User: The target is the LytTR family DNA-binding domain-containing protein from Fructilactobacillus sanfranciscensis.

Target sequence: MLFLPQIVRFYTENGAVICETDNQHHYRIKERIYFLHNQLPKEMFLQISSAEIVNINKIDYFSLSKAGRYQINLTNGTLTYVSRRFVKTIKEDLS

Starting binder sequence: MTLEEAMEELLEEVRRRAEEDGSEENRQLYAMATAMYEIFEEMVEKGLSRELLKRFARIFAKSMEAEGMEKSEAFKRLKEVLEEQ

Predicted starting complex, target first:
């Protein structure tokens, strides 16, 4: 098992859940996003869509994007996106 | 001055910019800043660690800088608060 601090995100690609690390290695994970979300520390990991979880400590900054999304710039250089509607879900998940 | 107060000052400045120049870009920046501040408030209410709160405040500051707020007095004050930790 990878150590949690080196994990940048978990995302879904072609039906598989992928774990991406600081050094941009990618590992296929057998667990589904829902299961990972229930097991991972909520103070380290935010679910940003039904298909993706990001490590808060690996977010560099947010920037504007078209079509009602915010771009997430991760510290390892990877770009991903969160919808404006999903922000409400994040708040509910934290409370 | 607290992190919350410094972030709120910057949010208010972004709001004023959107009121004075209602361009799509300015309105979307205000929406993003509001969303981030609301997440920060929830993190505070939930009692998350000081280190995580500071981390999120740094993300907020850098996000505002990337969108053109680096010359704002409110932005400079937030940076000062973050650096005094």
């Amino acid at each position: 098992m990878l150590f949690l601090p080196q994990i940048v995100r978990f995302y879904t690609e072609n039906g598989a859940v992928i774990c991406e690390t600081d050094n941009q290695h990618h590992y296929r994970i057998k667990e589904r996003i829902y299961f990972l979300h229930n097991q991972l520390p909520k103070e380290m990991f935010l679910q940003i869509s039904s298909a993706e979880i990001v490590n808060i400590n690996k977010i560099d900054y947010f920037s504007l994007s078209k079509a009602g999304r915010y771009q997430i710039n991760l510290t390892n250089g990877t770009l991903t996106y969160v919808s404006r509607r999903f922000v409400k879900t994040i708040k509910e998940d934290l409370s | 001055m607290t992190l919350e107060e410094a972030m709120e000052e910057l949010l208010e400045e972004v709001r004023r910019r959107a009121e004075e120049d209602g361009s799509e870009e300015n309105r979307q920046l205000y929406a993003m800043a509001t969303a981030m501040y609301e997440i920060f408030e929830e993190m505070v209410e939930k009692g998350l660690s000081r280190e995580l709160l500071k981390r999120f405040a740094r993300i907020f500051a850098k996000s505002m800088e990337a969108e053109g707020m680096e010359k704002s007095e409110a932005f400079k004050r937030l940076k000062e608060v973050l650096e005094e930790q």

Expert: All structures and binding effects discussed here come from computer prediction, not from laboratory measurement.

User: The first design changes the binder with E25R and F56W. E25 only grazes target L64, and F56 has no steady contact. What happens?

Expert: The design is predicted to bind better and becomes the parent sequence. R25 hydrogen-bonds to the backbone of target L64 and S65, while W56 reaches target L46 and F62. The larger ring probably covers hydrophobic surface that phenylalanine misses, though either substitution could account for the gain.

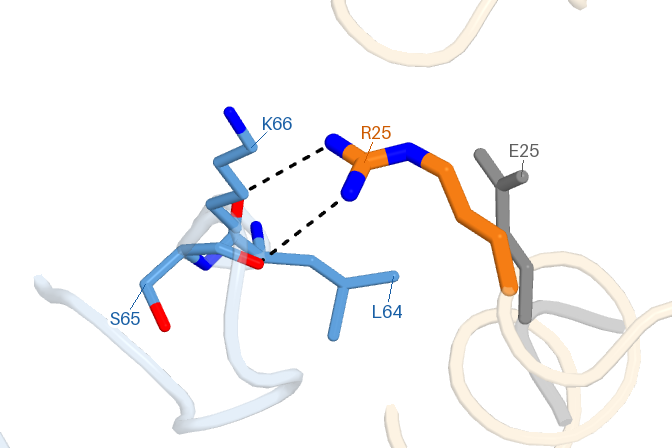
E25R near target L64, S65 and K66, with the old side chain gray, the new one orange and target residues blue. Each close-up shows one of several predicted models, with close polar atoms joined by dashes; only those that persist from model to model count as bonds in the text.

User: Next come R25N, A35E, I39L and S63Q. R25 holds the target's L64 loop, A35 and I39 lie against target F86 and V87, and binder S63 hydrogen-bonds to the backbone of target F62.

Expert: Predicted binding is far worse, so the parent stays. The binder cannot be placed with confidence, leaving no new contacts to interpret. Longer side chains at 35 or 63 might crowd the interface, but that is a guess.

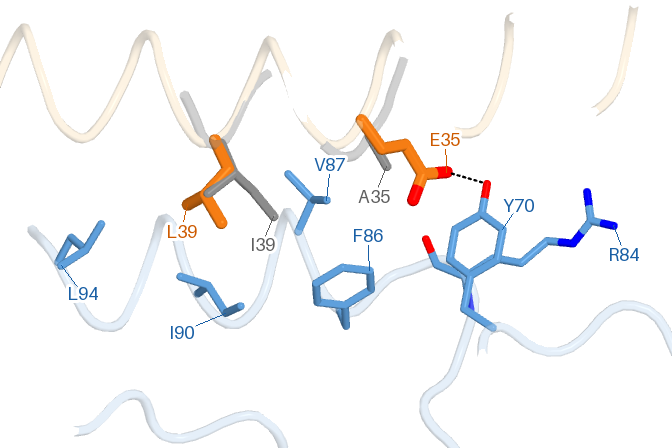
I39L and A35E with target Y70, F86, V87 and I90.

User: What about R17V, A35D, E42L and L48Y? R17 has no steady contact, A35 meets target F86 and V87, E42 rests against target K91 and L94, and loop residue L48 brushes target E43 and L94.

Expert: This combination is predicted to bind better, and all four substitutions enter the parent sequence. D35 hydrogen-bonds to target Y70 and forms a salt bridge with target K91. Y48 lies against target K42, E43 and L94, hydrogen-bonding to the K42 backbone. L42 keeps the old neighbors, V17 stays clear, and R25 loses its hold. The aspartate's polar partners and the tyrosine's broad ring plausibly help, though neither is isolated.

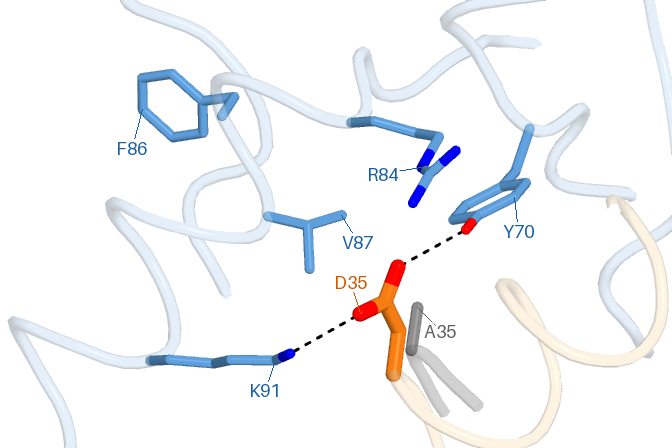
A35D with target Y70, V87 and K91.

User: Suppose we make A31V and L42H. The backbone of A31 hydrogen-bonds to target Y70, and L42 touches target K91 and L94.

Expert: Predicted binding is about the same, and the parent is kept. V31 touches target R84, and H42 has the same partners as leucine, suggesting that position 42 need not be strongly hydrophobic.

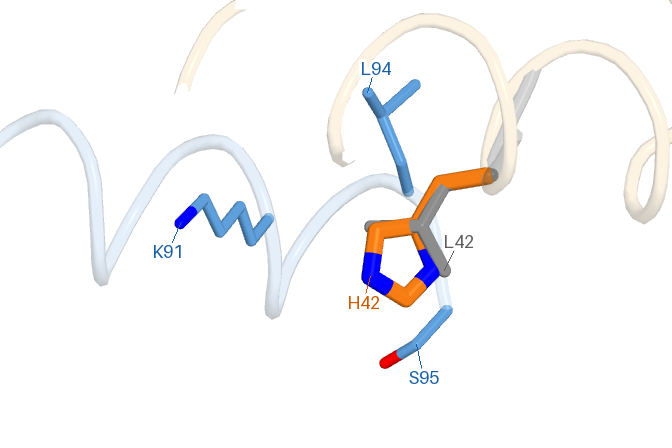
L42H beside target K91, L94 and S95.

User: And E38D, L52F, R55G and S63I? E38 pairs with target K91, and L52 touches target E43 and I56. R55 hydrogen-bonds to the backbone of target N57 and I59, and binder S63 to that of target F62.

Expert: This design is predicted to bind far worse and is dropped. D38 keeps the salt bridge and F52 still meets target I56, but G55 loses contact. I63 loses serine's hydrogen bond, and binder E67 loses its bond to the target L64 backbone. Weaker anchoring of the binder's third helix is a likely cause.

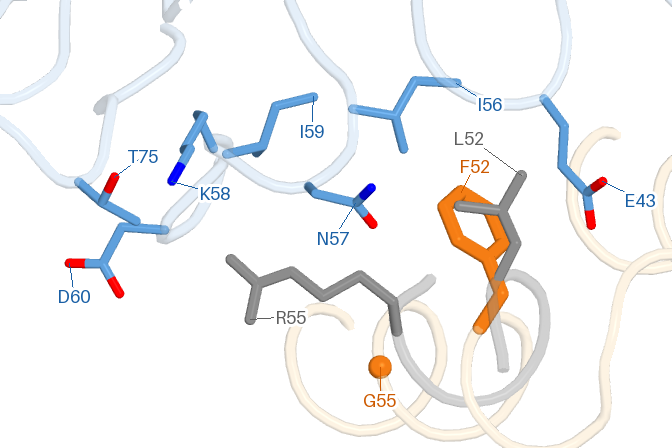
L52F and R55G near target E43, I56, N57 and I59.

User: How do M32L and Y48F fare? M32 touches target F62, S63, L64 and Y70, and Y48 is the ring hydrogen-bonded to the target K42 backbone.

Expert: They leave predicted binding essentially unchanged, so the parent stands. L32 keeps its neighbors except target S63. F48 loses the hydrogen bond but covers the same residues, so the ring appears to matter more than the hydroxyl.

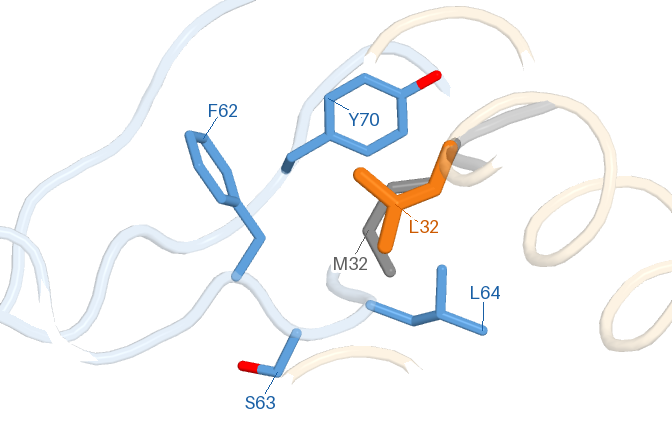
M32L among target F62, S63, L64 and Y70.

User: What if Y48F, at that same site by target K42, comes with E24R? E24 only skims target A67.

Expert: The prediction is level with the parent, which stays. R24 finds no steady partner, and F48 again rests on target K42, E43 and L94, supporting the idea that the hydroxyl is dispensable.

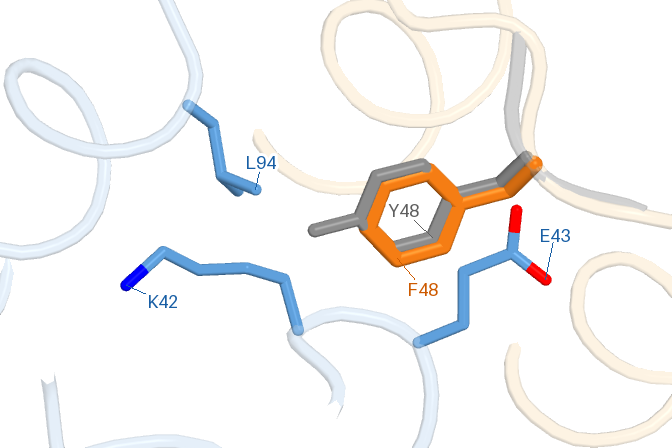
Y48F with target K42, E43 and L94.

User: Now take L42M, Y48N, I59V and S63R. L42 and Y48 both touch target L94, binder I59 meets target I59 and F62, and binder S63 bonds to the target F62 backbone.

Expert: The result is far worse predicted binding, and nothing is kept. M42 touches target I90 and L94, N48 makes only glancing contact, and V59 shifts to target D60. R63 hydrogen-bonds to target Y61 instead of F62. Arginine may be too large for serine's place, and losing the ring at 48 could add to the cost.

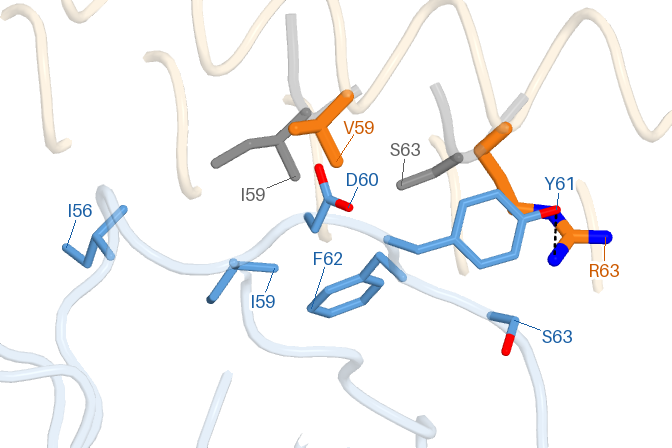
I59V and S63R along target I59, D60, Y61, F62 and S63.

User: Consider A31E, Y48N, S49D and I59L. The A31 backbone bonds to target Y70, Y48 covers target K42, E43 and L94, S49 grazes target E43, and binder I59 touches target I59 and F62.

Expert: It is predicted to bind worse, leaving the parent in place. E31 gains a salt bridge with target R84, but N48 hardly reaches the target, D49 makes no steady contact, and L59 misses target F62. The lost packing probably outweighs the new charge pair.

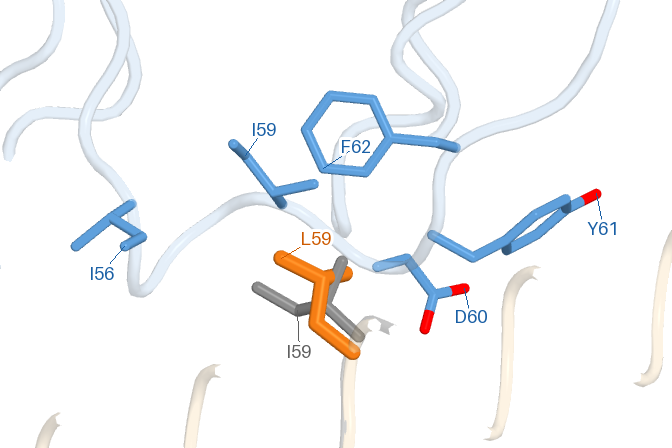
I59L near target I56, I59 and F62.

User: What do S49K and A66G do? S49 is just within reach of target E43, and A66 sits against target Y61.

Expert: Little changes in predicted binding, and the parent remains. K49 forms no salt bridge with target E43 despite its opposite charge, and G66 loses contact. Both positions seem peripheral.

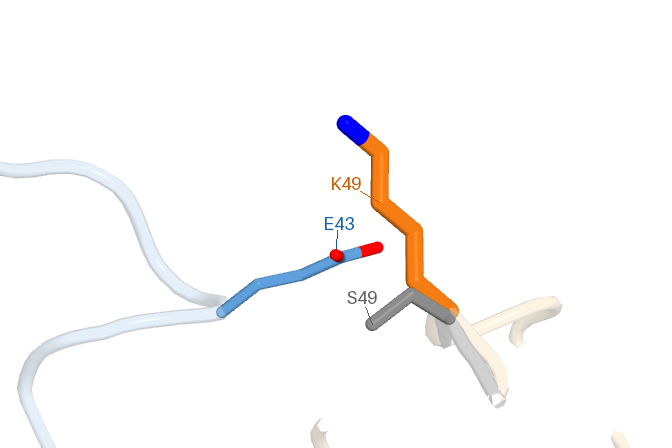
S49K beside target E43.

User: Then M43F and E67D? M43 lightly contacts target I56 and L94, and E67 hydrogen-bonds to the target L64 backbone.

Expert: The design is predicted to bind about as well as the parent, which is retained. F43 settles against target L94. The shorter D67 still touches target L64 but loses the hydrogen bond, which may be inessential or offset by new bonds from binder S49 to target E43.

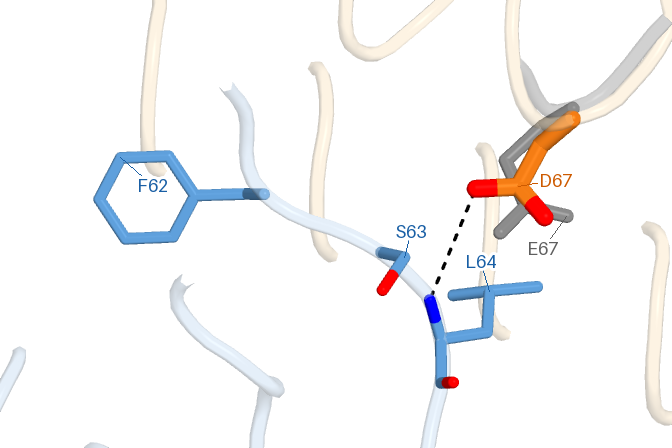
E67D near target F62, S63 and L64.

User: Another design has Q28Y, M36L, E38D and K62S. Q28 touches target L64 and M36 target F62, while E38 and K62 form salt bridges with target K91 and D60, respectively.

Expert: Predicted binding holds steady, with no change of parent. Y28 spreads across the target's L64 loop and hydrogen-bonds to the backbone of target K66, G68 and R69. L36 and D38 keep their partners, while S62 loses the salt bridge. Gain and loss may cancel, or neither may matter much.

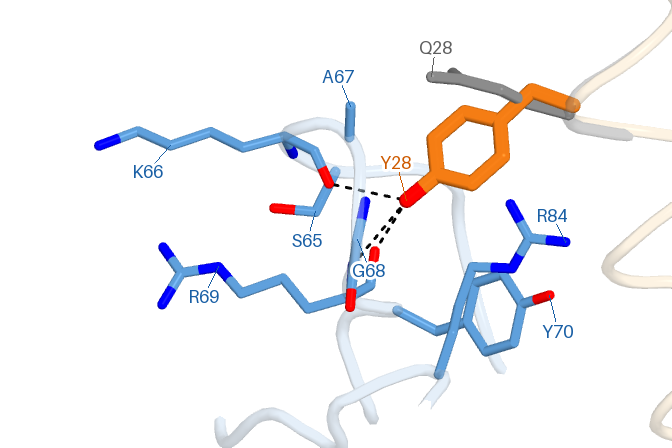
Q28Y with target K66, A67, G68, R69, Y70 and R84.

User: What about K46G and L52A? K46 touches target L94, and L52 meets target E43 and I56.

Expert: There is no clear change in predicted binding, so the parent continues. G46 only brushes target K42, A52 keeps just target E43, and binder R55 loses its hydrogen bonds to the target backbone. This edge of the interface appears forgiving.

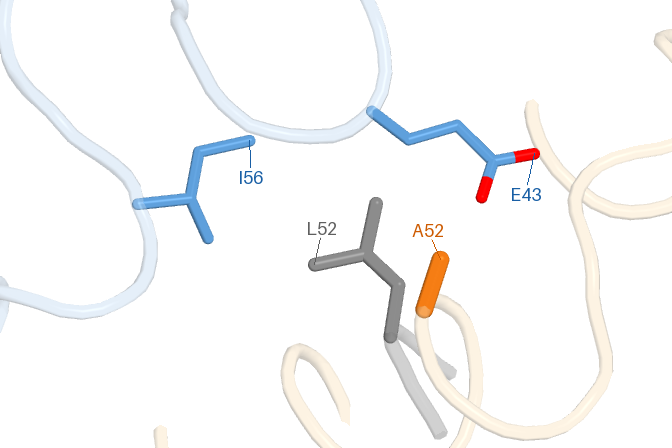
L52A near target E43 and I56.

User: Next are Y48K and S63Y. Y48 lies over target K42, E43 and L94, and binder S63 bonds to the target F62 backbone.

Expert: The pair is predicted to bind far worse and is set aside. K48 keeps only target L94. Y63 touches target F62 without the hydrogen bond, and binder M32 loses target S63 and L64. A bulky residue at 63 may push the binder off this strand, although the change at 48 could contribute.

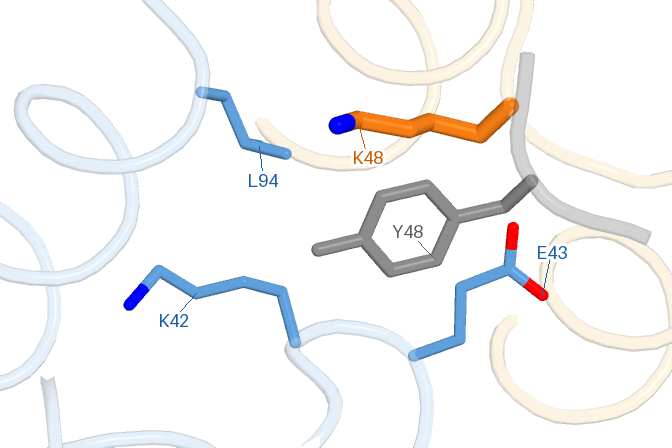
Y48K with target K42, E43 and L94.

User: How about L29A, M36L, R55H and I59V? L29 grazes target L64, M36 and binder I59 touch target F62, and R55 bonds to the backbone of target N57 and I59.

Expert: Binding is predicted to be much the same, and the parent is unchanged. A29 remains marginal, L36 and V59 both touch target F62, and H55 bonds to the backbone of target I56 and I59. The replacements seem to fill the same roles, which suggests I59V alone does not explain its earlier design's decline.

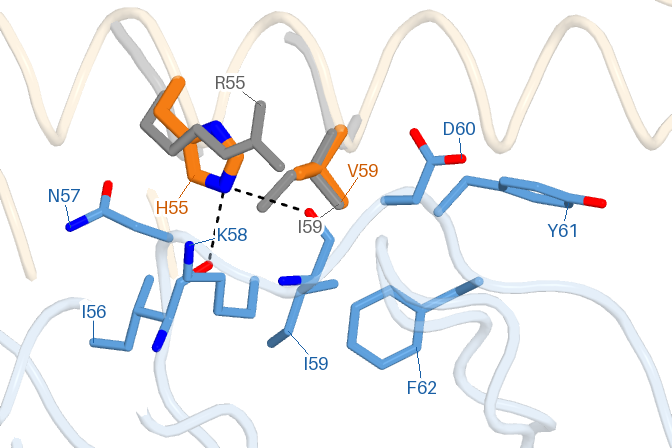
R55H and I59V along target I56, N57, I59, D60 and F62.

User: What follows from D35L and E67D? D35 bonds to target Y70 and pairs with target K91, and E67 bonds to the target L64 backbone.

Expert: Predicted binding gets worse, so neither is adopted. L35 touches target Y70 and V87 but cannot make aspartate's polar bonds, and the backbone of binder A31 and M32 also lets go of target Y70. D67 shifts to target S63. Since E67D is tolerated alongside M43F, D35L is the likelier cause.

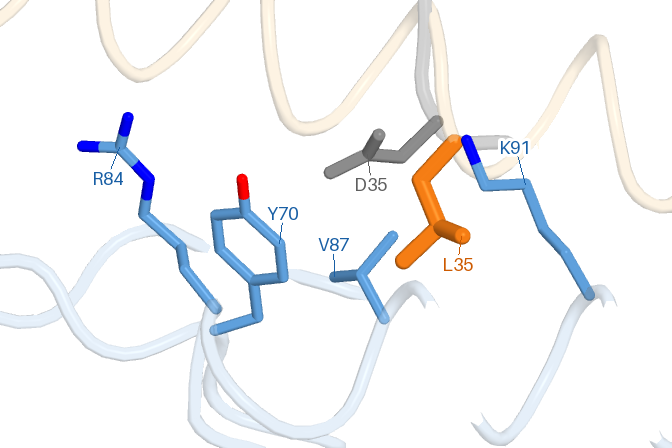
D35L with target Y70, V87 and K91.

User: And E38D, I39E, L52V and A66K? E38 pairs with target K91, I39 lies against target I90 and K91, L52 touches target E43 and I56, and A66 meets target Y61.

Expert: This design is predicted to bind worse and is not kept. D38 switches to target K88, V52 retains target E43, and K66 still touches target Y61. E39 only skims target L46 and F86. Other substitutions at 38, 52 and 66 are tolerated in earlier designs, so a charge facing hydrophobic surface at 39 is the main suspect.

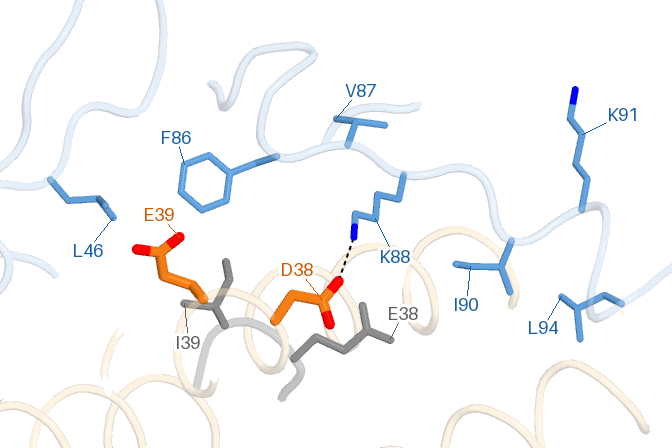
I39E and E38D near target L46, F86, K88, I90 and K91.

User: Which design is best overall, and what does this target want?

Expert: The third design is best, and it is predicted to bind far better than the start. It carries R17V, E25R, A35D, E42L, L48Y and F56W.

Final binder sequence: MTLEEAMEELLEEVRRVAEEDGSERNRQLYAMATDMYEIFELMVEKGYSRELLKRWARIFAKSMEAEGMEKSEAFKRLKEVLEEQ

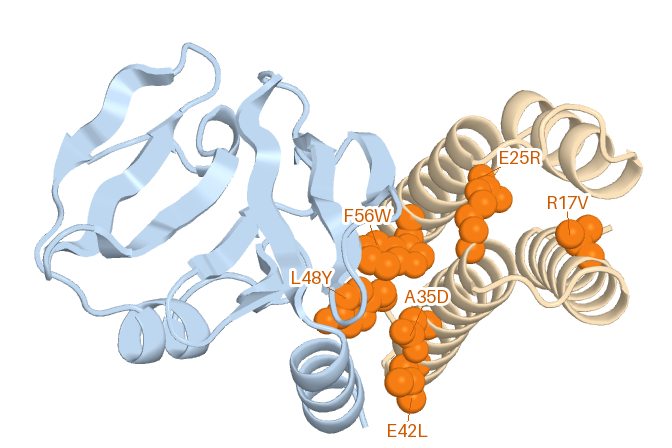
The final complex, with the target pale blue, the binder pale orange and side chains that differ from the start as orange spheres.

Most substitutions come in groups, so the lessons are inferences. The predictions favor hydrophobic side chains at binder positions 32, 36, 56 and 59 around target F62, with tryptophan at 56, and at 39 against target I90. They favor aspartate at binder 35 for target Y70 and K91, and an aromatic ring at 48 over target K42, E43 and L94. Binder 63 appears to need its small serine, hydrogen-bonded to the target F62 backbone: every design with a larger residue there is predicted to bind far worse.

Binder positions 42, 46, 49, 52 and 66 look more tolerant, and extra contacts do not guarantee a predicted gain. The changes to avoid are bulk at 63, a charge at 39, a hydrophobic replacement for D35 and loss of the ring at 48.